A phenylalanine in a loop, with lysines, arginines and a helical tryptophan around it, marks the site on this bacterial DM2 domain-containing protein. The binder is an antibody Fv. Every structure and outcome here comes from computed models of the complex, not from measurement.

Target: MAKSTTKTAEKAAPKAAPKDAEKPAAKGKKVAAPKGEGAKPNALQQPLKPSSELAAVVGDAALPRGEVVSKVWEYIKKHNLQNPENKREILADDKLKKVFGKDKCTMFEMNKHLAAHLKSA

Starting design: VH: QVQLVQSGAEVKKPGSSVKVSCKASGGTFTSYLIHWVRQAPGQGLEYLGYIDPKKGETNYNEKFKGRVTITADKSTSTAYMELSSLRSEDTAVYYCARAETRWEPGGFDYWGQGTMVTVSS VL: DVVMTQSPLSLPVTLGQPASISCRSSQSLLIYKGINLLYWFQQRPGQSPRRLIYKNSKRASGVPDRFSGSGSGTDFTLKISRVEAEDVGVYYCMQVFELPFTFGQGTKLEIK

Here is the predicted structure of the unmutated complex.
């Protein structure tokens, strides 16, 4: 990632007030709920519809975000898409290029790209 | 043994810049990310960004809007963090940190001793 | 940005008793094979942070087995089975799932 990557992280998180996480609806109902126990089960299991680009990797079923991330990682492992010299780096094949919008990204950046390709079902 | 030794405390005036060094020993300098984190007095930890010394690639927390520059000198195994346009709220202890292995995202398994930067008129 | 929320922020504990610290994230930190990209740090007074737990459940080298991490997805817990005097300090969770990495507010553990 060249220096240009710094501009993509302009998420303005600081403006959301320090512990706002609780207050702002920015939580978008992201609701930090555990998966297995009776806490906020809807947020844990909210199915998300993949875009057509992401669906080429994970299928078109609406799935909880955690399952989408797991399926993308299964795809990455199956197709050996990690850079062998720097396994934090994912080298996109043709399908993942359409999701990342570029030839590669780090695993730290990948989840942001995945989130951009998911919508509430 | 991995060791991260940082430069000494600094007192700066508002509007100036500070450059903190982090000399790494033990292991291969270019094999790991070097991260920077700060802690204002009595407050929590805040992430600034990282550098990959092998490629020179950086990623910065957008909160700092281009005031942070992170560099590395392979010949001396030293990373640097420069913060410009200093304000009183930049008063903090600045830490560098490193992953124990290249394969671990985030790492943070070795920390420097911290560098106190005080910004006052 | 992923928001990390800790509770309690202040935790007075009697020596020898268990302690529990909760950390919640604004989105799931789970990736493949049950790995959660959540770390726990301890910061003793006047010291640099020290990694206690990585990937939610793995103890870092040299960390006593009275420390354990549990939970998954968005809800995580650090447990100390029997608090000792050396455990005094501030505990932080941190996510390394997505940049910028973010920390919880910290939980100050004190002996009462």
């Amino acid at each position: 990632m060249a220096k240009s990557t710094t501009k993509t992280a302009e998420k303005a998180a600081p403006k959301a007030a320090p512990k706002d996480a609780e207050k702002p609806a920015a939580k978008g109902k992201k609701v930090a709920a555990p998966k297995g126990e009776g806490a906020k089960p809807n947020a844990l299991q909210q199915p998300l519809k993949p875009s057509s680009e992401l669906a080429a990797v994970v299928g078109d079923a609406a799935l909880p975000r955690g399952e989408v991330v797991s399926k993308v990682w299964e795809y990455i492992k199956k197709h050996n898409l990690q850079n062998p010299e720097n396994k934090r780096e994912i080298l996109a094949d043709d399908k993942l290029k359409k999701v990342f919008g570029k030839d590669k990204c780090t695993m730290f950046e990948m989840n942001k790209h995945l989130a951009a390709h998911l919508k509430s079902a | 043994q991995v060791q991260l030794v940082q430069s000494g405390a600094e007192v700066k005036k508002p509007g100036s810049s500070v450059k903190v060094s982090c000399k790494a020993s033990g292991g291969t300098f270019t094999s790991y990310l070097i991260h920077w984190v700060r802690q204002a007095p009595g407050q929590g930890l805040e992430y600034l960004g990282y550098i990959d010394p092998k490629k020179g690639e950086t990623n910065y927390n957008e909160k700092f809007k281009g005031r942070v520059t992170i560099t590395a000198d392979k010949s001396t195994s030293t990373a640097y963090m420069e913060l410009s346009s200093l304000r009183s709220e930049d008063t903090a202890v600045y830490y560098c940190a490193r992953a124990e292995t290249r394969w671990e995202p985030g790492g943070f398994d070795y920390w420097g001793q911290g560098t106190m930067v005080t910004v006052s008129s | 940005d992923v928001v990390m929320t800790q509770s309690p922020l202040s935790l007075p504990v009697t020596l020898g008793q268990p302690a529990s610290i909760s950390c919640r994230s604004s989105q799931s930190l789970l990736i493949y094979k049950g790995i959660n990209l959540l770390y726990w740090f301890q910061q003793r007074p006047g010291q640099s942070p020290r990694r206690l737990i990585y990937k939610n459940s793995k103890r870092a080298s040299g960390v006593p087995d009275r420390f354990s991490g549990s939970g998954s997805g968005t809800d995580f817990t650090l447990k100390i089975s029997r608090v000792e005097a050396e455990d005094v300090g501030v505990y932080y969770c941190m996510q390394v799932f997505e940049l910028p990495f973010t920390f919880g507010q910290g939980t100050k553990l004190e002996i009462k």

Binder residues are marked HC or LC, for heavy or light chain, and are numbered sequentially along each chain. Unmarked residues belong to the target.

What does HC Glu57Leu/LC Gln27Glu/LC Glu98Asn do to the starting design? HC Glu57 has no steady partner, LC Gln27 hydrogen-bonds to Arg65, and LC Glu98 rests against Lys112.

The variant is less likely to bind, by the model, and is set aside. It has no reliable pose, so contacts cannot explain the loss.

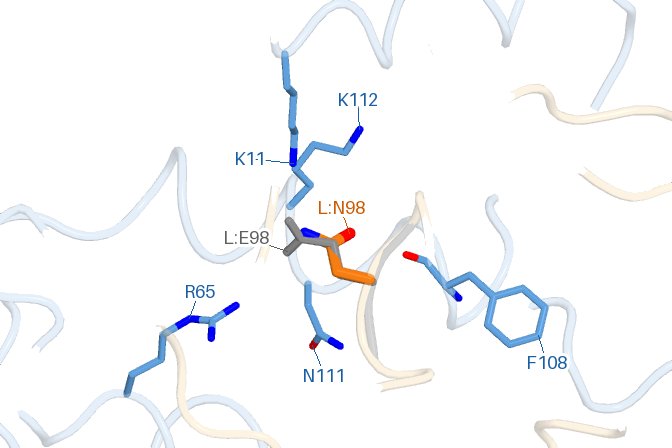
LC Glu98Asn is shown near Arg65, Asn111 and Lys112, with the old side chain gray, the new one orange and target residues blue. Each close-up shows one of several predicted models, with close polar atoms joined by dashes; a bond that most other predictions lack is treated as absent in the text.

How does HC Arg102Asn/HC Trp103Asp/LC Val96Asp compare with the start? In CDR-H3, HC Arg102 lies against Asn86 and hydrogen-bonds with Glu85 and the like-charged Arg88, while HC Trp103 leans on Lys87. LC Val96 grazes Phe108.

This is expected to be a stronger binder and becomes the best design so far. HC Asn102 only brushes the loop from Glu85 to Arg88, both aspartates keep their predecessors' partners, and HC Asp52 loses its salt bridge to Arg88. A more negative binder may suit this basic loop, though no single edit can be credited.

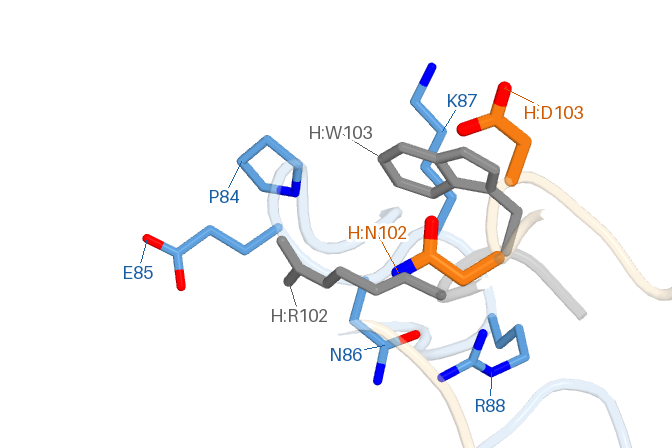
HC Arg102Asn/HC Trp103Asp is shown beside the target loop from Pro84 to Arg88.

LC Phe101, in CDR-L3, presses against Phe108. What follows from LC Phe101Leu?

A weaker binder is expected, so phenylalanine stays. Leucine still reaches Phe108, but the pose shifts and LC Leu99 loses its backbone hydrogen bond to that residue. The larger, aromatic side chain probably seats the target's ring better.

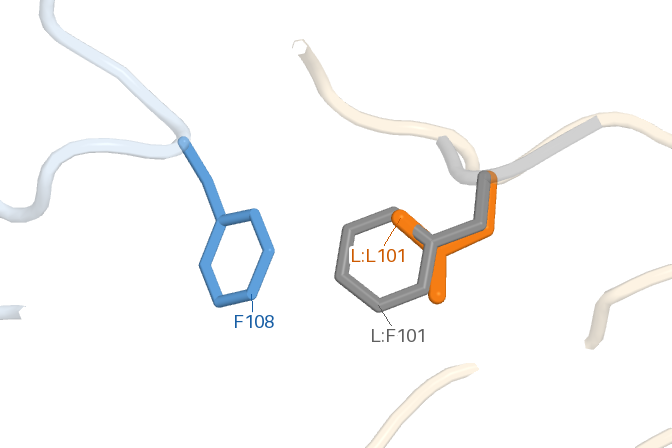
LC Phe101Leu is shown with Phe108.

HC Asn102 only skims the target loop around Lys87. Does HC Asn102Ser matter?

By the model, binding is about as likely as before, and asparagine is kept. Serine is similarly peripheral, which may be why the two small polar residues are interchangeable.

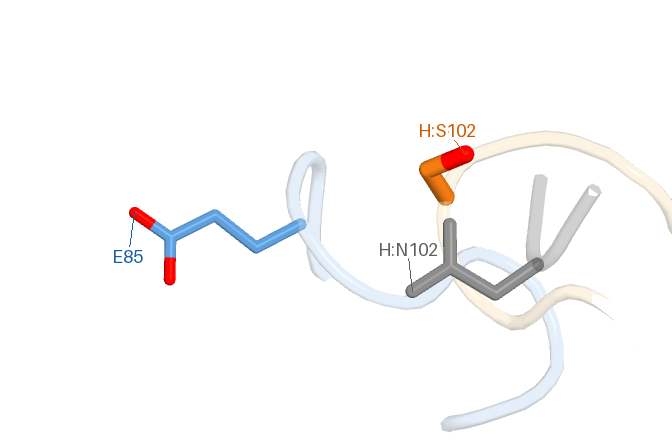
HC Asn102Ser is shown with Glu85.

What about LC Phe97Lys? The phenylalanine lies against Val69 and Asn111 and makes a backbone hydrogen bond with Asn111.

The model makes this variant far less likely to bind, and it is dropped. No dependable pose emerges. A flexible, charged side chain is presumably a poor substitute for a ring covering the nonpolar Val69.

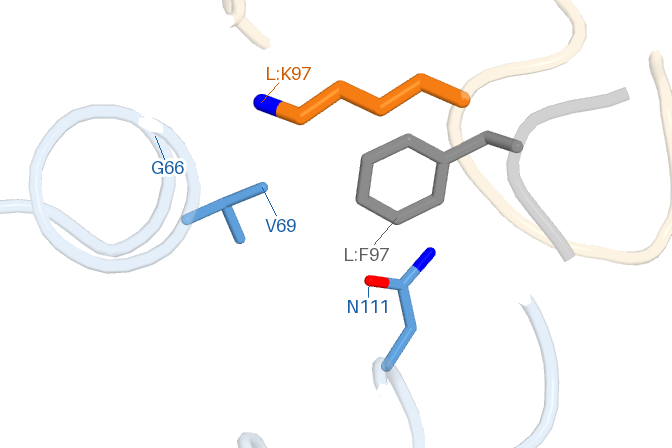
LC Phe97Lys is shown with Gly66, Val69 and Asn111.

How does HC Asn102Asp/HC Pro105Ser/LC Leu99Gly fare? HC Asn102 makes only glancing contact, and HC Pro105 sits on Met107 and Phe108. LC Leu99 touches Phe108 and makes backbone hydrogen bonds with it and Lys112.

The variant is expected to be a far stronger binder, and all three edits carry forward. HC Asp102 grazes Lys87, HC Ser105 has no steady partner, and LC Gly99 keeps the backbone bond to Phe108. In the shifted pose, HC Tyr50 meets Phe108, while HC Thr101 contacts Asn86 and pairs backbones with Lys87. Trimming the side chains around Phe108 may let the binder settle into a better fit.

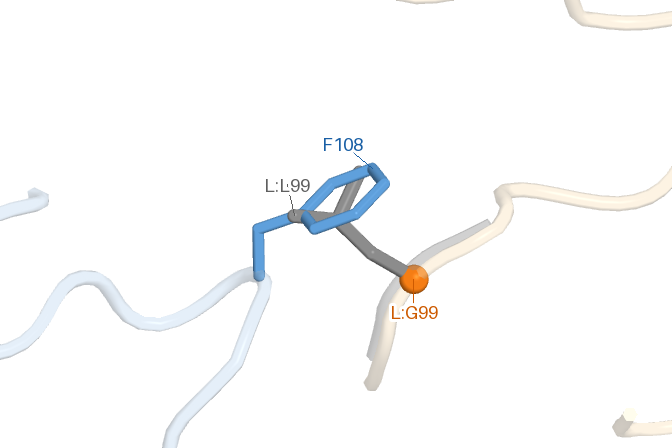
LC Leu99Gly is shown with Phe108.

HC Ala99 and HC Glu100 hardly reach Arg88, and LC Pro100 hardly reaches Phe108. What comes of HC Ala99Tyr/HC Glu100Gln/LC Pro100Phe?

Binding becomes far less likely, by the model, and the edits are discarded. The pose is too uncertain to read. Two new rings might crowd the interface, or the loss of an acid or the proline might be responsible.

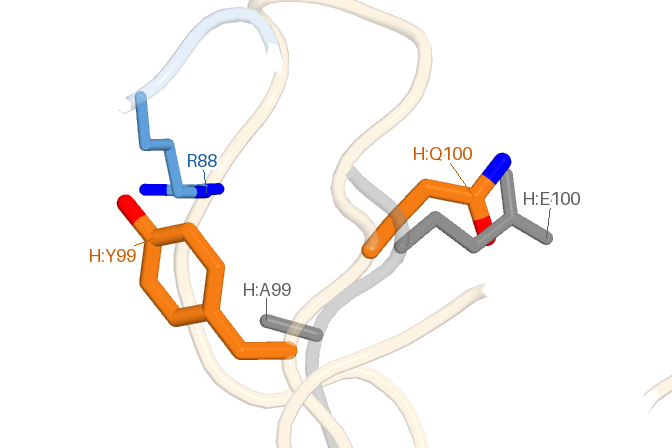
HC Ala99Tyr/HC Glu100Gln is shown with Arg88.

LC Gly99 holds Phe108 backbone to backbone. What does LC Gly99Val do?

It is expected to give a weaker binder, so glycine remains. Valine keeps that bond and adds packing against Phe108 and a backbone hydrogen bond with Lys112, but the binder sits differently. The branched side chain may obstruct the arrangement that glycine allows.

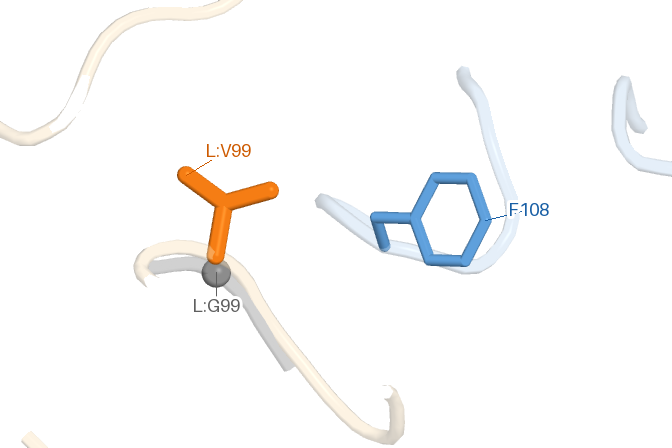
LC Gly99Val is shown with Phe108.

What is the effect of HC Tyr50Pro/HC Thr101Arg/LC Tyr39Arg? HC Tyr50 flanks Phe108, HC Thr101 touches Asn86 and hydrogen-bonds to the backbones of Glu85 and Lys87, and LC Tyr39 has no steady contact.

A far weaker binder is expected, and the best design so far stands. HC Pro50 still meets Phe108, and HC Arg101 pairs backbones with Lys87 and Arg88, but LC Arg39 puts a positive charge close to Arg88. Repulsion is a plausible cause, as is backbone strain from the proline.

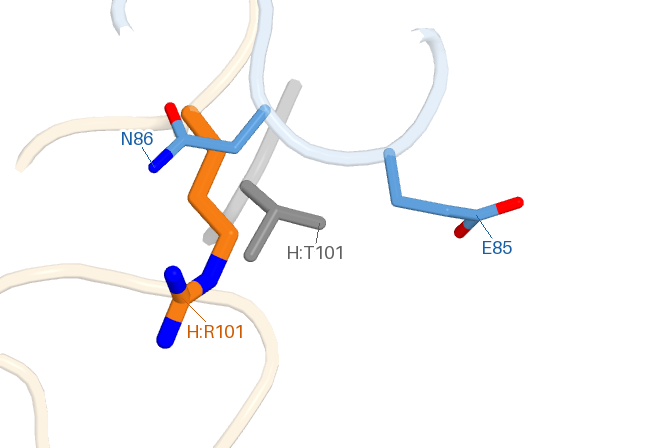
HC Thr101Arg is shown with Glu85 and Asn86.

HC Asp102 lightly touches Lys87. How does HC Asp102Arg, a return to the starting residue, turn out?

The variant is more likely to bind, by the model, and becomes the best design so far. Arginine itself only grazes Lys87. However, HC Glu104 gains a salt bridge to Lys77 and hydrogen bonds with Gln82 and Arg88, while HC Asp103 lets go of Gln82 and Lys87. The benefit seems indirect, perhaps because removing one of three consecutive acids lets CDR-H3 rearrange.

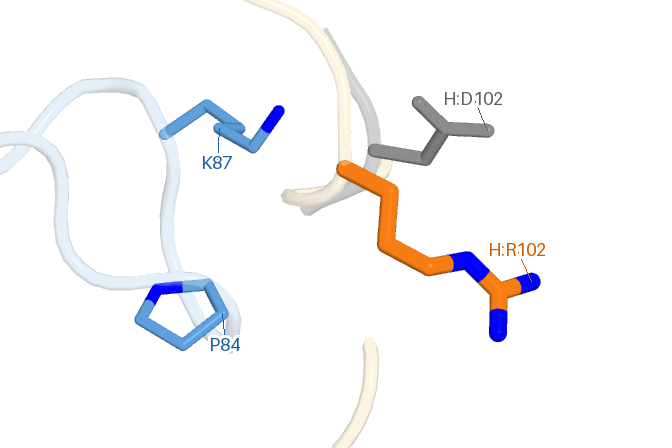
HC Asp102Arg is shown with Pro84 and Lys87.

What happens with HC Lys55Met/HC Asn59Ile/HC Asp103Trp? HC Lys55 forms a salt bridge with Glu89 near Lys104, HC Asn59 borders Phe108, and HC Asp103 brushes Lys87 and Arg88.

This combination is expected to be a far weaker binder and is not kept. In a different pose, HC Met55 has no steady partner, HC Ile59 stays on Phe108, and HC Trp103 lies on Met107. The lost salt bridge and the bulky tryptophan could both contribute.

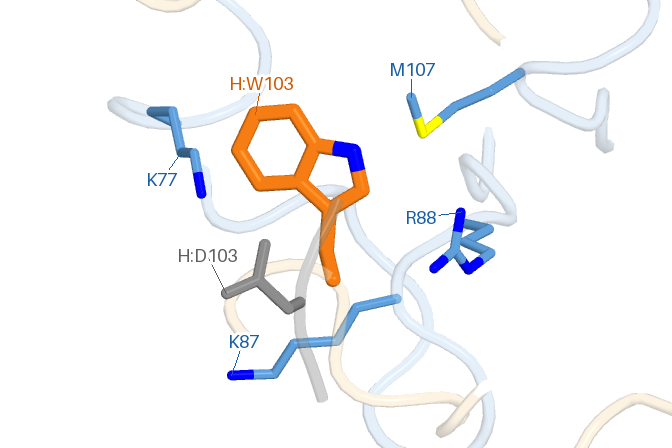
HC Asp103Trp is shown with Lys77, Lys87, Arg88 and Met107.

HC Lys55 pairs with Glu89, HC Arg102 grazes Lys87, and LC Gly99 bonds to the backbone of Phe108. Where does HC Lys55Glu/HC Arg102Leu/LC Gly99Ala lead?

By the model, this variant is less likely to bind, so it is left behind. HC Glu55 loses the salt bridge, HC Leu102 meets Glu85, and LC Ala99 adds a backbone bond with Lys112. HC Tyr47 and HC Asn59 both leave Phe108. The charge reversal and the looser hold on that ring may outweigh the new contacts.

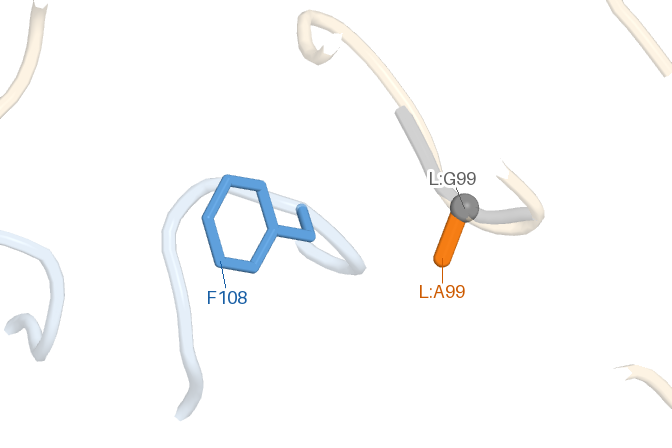
LC Gly99Ala is shown with Phe108.

How does the design respond to HC Lys54Tyr/HC Asn59Ile/LC Tyr32Gln? HC Lys54 forms a salt bridge with Glu85, HC Asn59 adjoins Phe108, and LC Tyr32 spans Trp73, Glu74 and Lys77 on a target helix.

The expectation is a weaker binder, and nothing carries forward. HC Tyr54 finds no steady partner, HC Ile59 retains Phe108, and LC Gln32 reaches only Lys77. The cost probably lies in the missing salt bridge, the reduced helix coverage, or both.

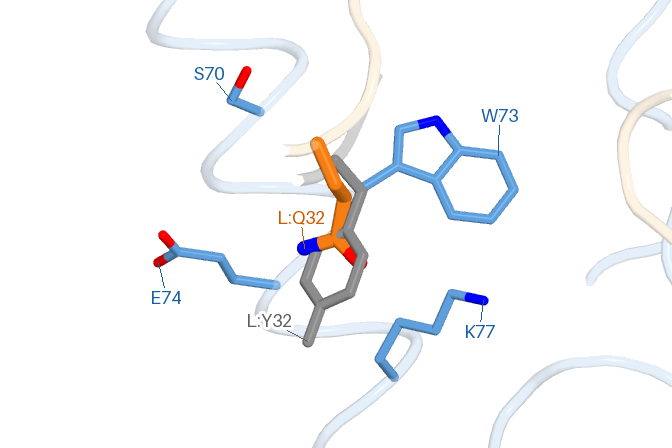
LC Tyr32Gln is shown with Trp73, Glu74 and Lys77.

LC Pro100 makes only faint contact with Phe108. What does LC Pro100Gln change?

The variant is far less likely to bind, by the model, so proline is retained. Glutamine has no steady target contact, and the binder adopts a different pose. Lost contact alone explains little. Proline probably shapes CDR-L3 so that its neighbors can meet Phe108.

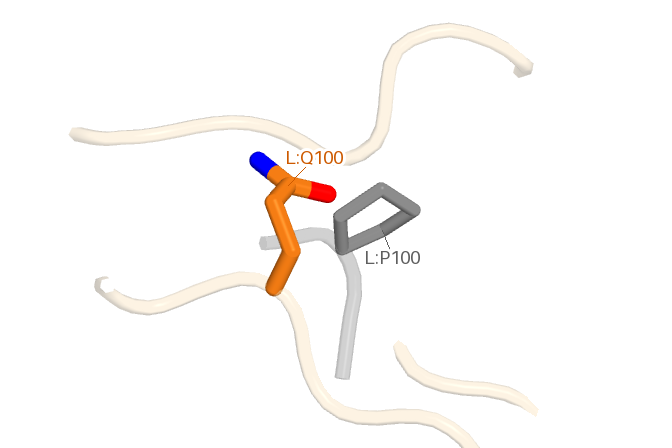
LC Pro100Gln is shown with no target residue close enough to draw.

What results from HC Lys54Ala/HC Asp103Trp/LC Leu37Phe? HC Lys54 pairs with Glu85, HC Asp103 skims Lys87 and Arg88, and LC Leu37 just reaches Met107.

This variant is expected to be a far weaker binder and is set aside. In its altered pose, HC Ala54 lacks a partner, HC Trp103 makes a backbone hydrogen bond with Arg88, and LC Phe37 presses on Met107. As before, tryptophan arrives together with the loss of a CDR-H2 salt bridge, so their effects cannot be separated.

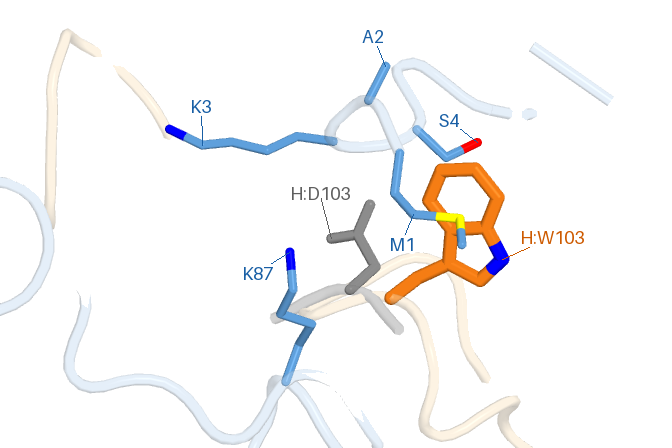
HC Asp103Trp is shown with Lys87 and the target's first four residues.

With HC Arg102 now in place, LC Gly99 still pairs backbones with Phe108. How does LC Gly99Val fare in this setting?

Binding is again less likely, by the model, and glycine stays. Valine touches Phe108 but loses the backbone bond, and HC Tyr47 and HC Asn59 come away from the ring. A loss in both settings suggests that a side chain here disturbs the fit around Phe108.

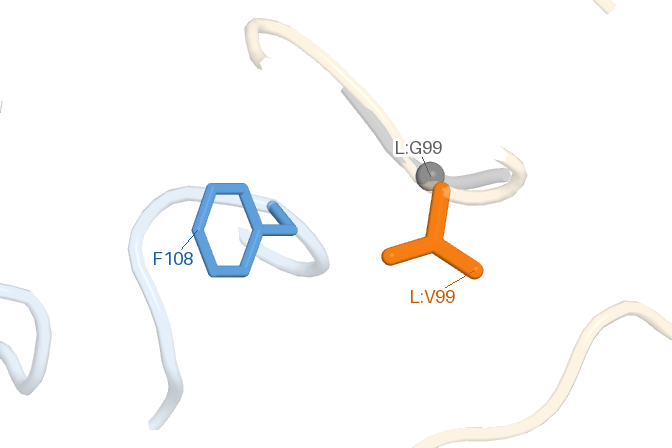
LC Gly99Val is shown beside Phe108.

LC Glu98 forms a salt bridge with Arg65 and rests on Asn111. What about LC Glu98Phe?

The variant is expected to be about as strong a binder, so glutamate is kept. Phenylalanine preserves the Asn111 contact without the salt bridge, and LC Phe97 takes over Trp73 from LC Tyr32. Repacking may compensate, or the salt bridge may contribute little.

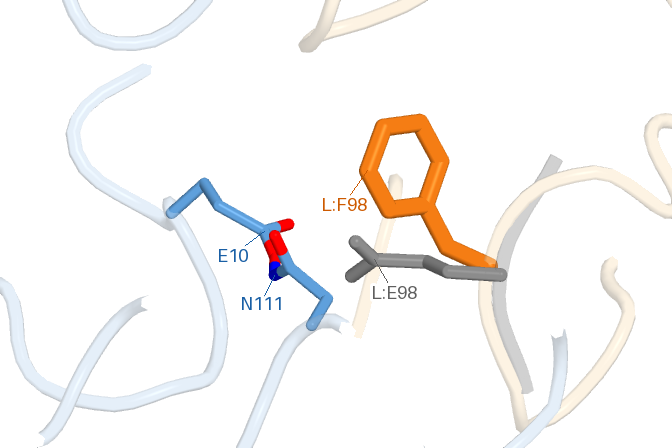
LC Glu98Phe is shown with Glu10 and Asn111.

The best design overall is the variant produced by HC Asp102Arg. It differs from the start by HC Trp103Asp/HC Pro105Ser/LC Val96Asp/LC Leu99Gly, has a confidently predicted interface, and is expected to be a far stronger binder than the start.

Final design: VH: QVQLVQSGAEVKKPGSSVKVSCKASGGTFTSYLIHWVRQAPGQGLEYLGYIDPKKGETNYNEKFKGRVTITADKSTSTAYMELSSLRSEDTAVYYCARAETRDESGGFDYWGQGTMVTVSS VL: DVVMTQSPLSLPVTLGQPASISCRSSQSLLIYKGINLLYWFQQRPGQSPRRLIYKNSKRASGVPDRFSGSGSGTDFTLKISRVEAEDVGVYYCMQDFEGPFTFGQGTKLEIK

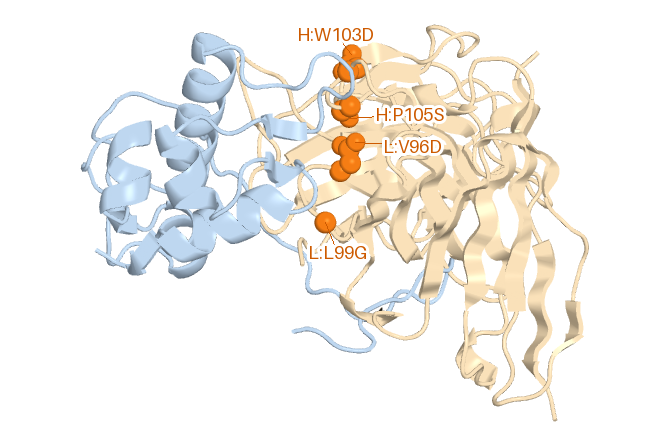
The final complex is shown with the target pale blue, the binder pale orange and side chains that differ from the start as orange spheres.

The predictions favor a binder that surrounds Phe108 with HC Tyr47, HC Tyr50, HC Asn59 and LC Phe101. Beside them, LC Gly99 supplies a backbone hydrogen bond without bulk, and LC Pro100 probably holds the loop's shape. The helical face around Val69 and Trp73 suits aromatic or nonpolar side chains, as in LC Ile31, LC Tyr32 and LC Phe97.

Around this core, the favored design matches charges: LC Asp96 with Arg88, HC Glu104 with Lys77, HC Glu57 with Lys104, and HC Lys54 and HC Lys55 with Glu85 and Glu89. None of these pairs is tested alone, and the one that is, LC Glu98 with Arg65, appears dispensable.

Single edits argue against lysine at LC 97, valine at LC 99, glutamine at LC 100 and leucine at LC 101. With less certainty, combined edits argue against removing the CDR-H2 lysines, placing tryptophan at HC 103, or facing Arg88 with a positive charge at LC 39.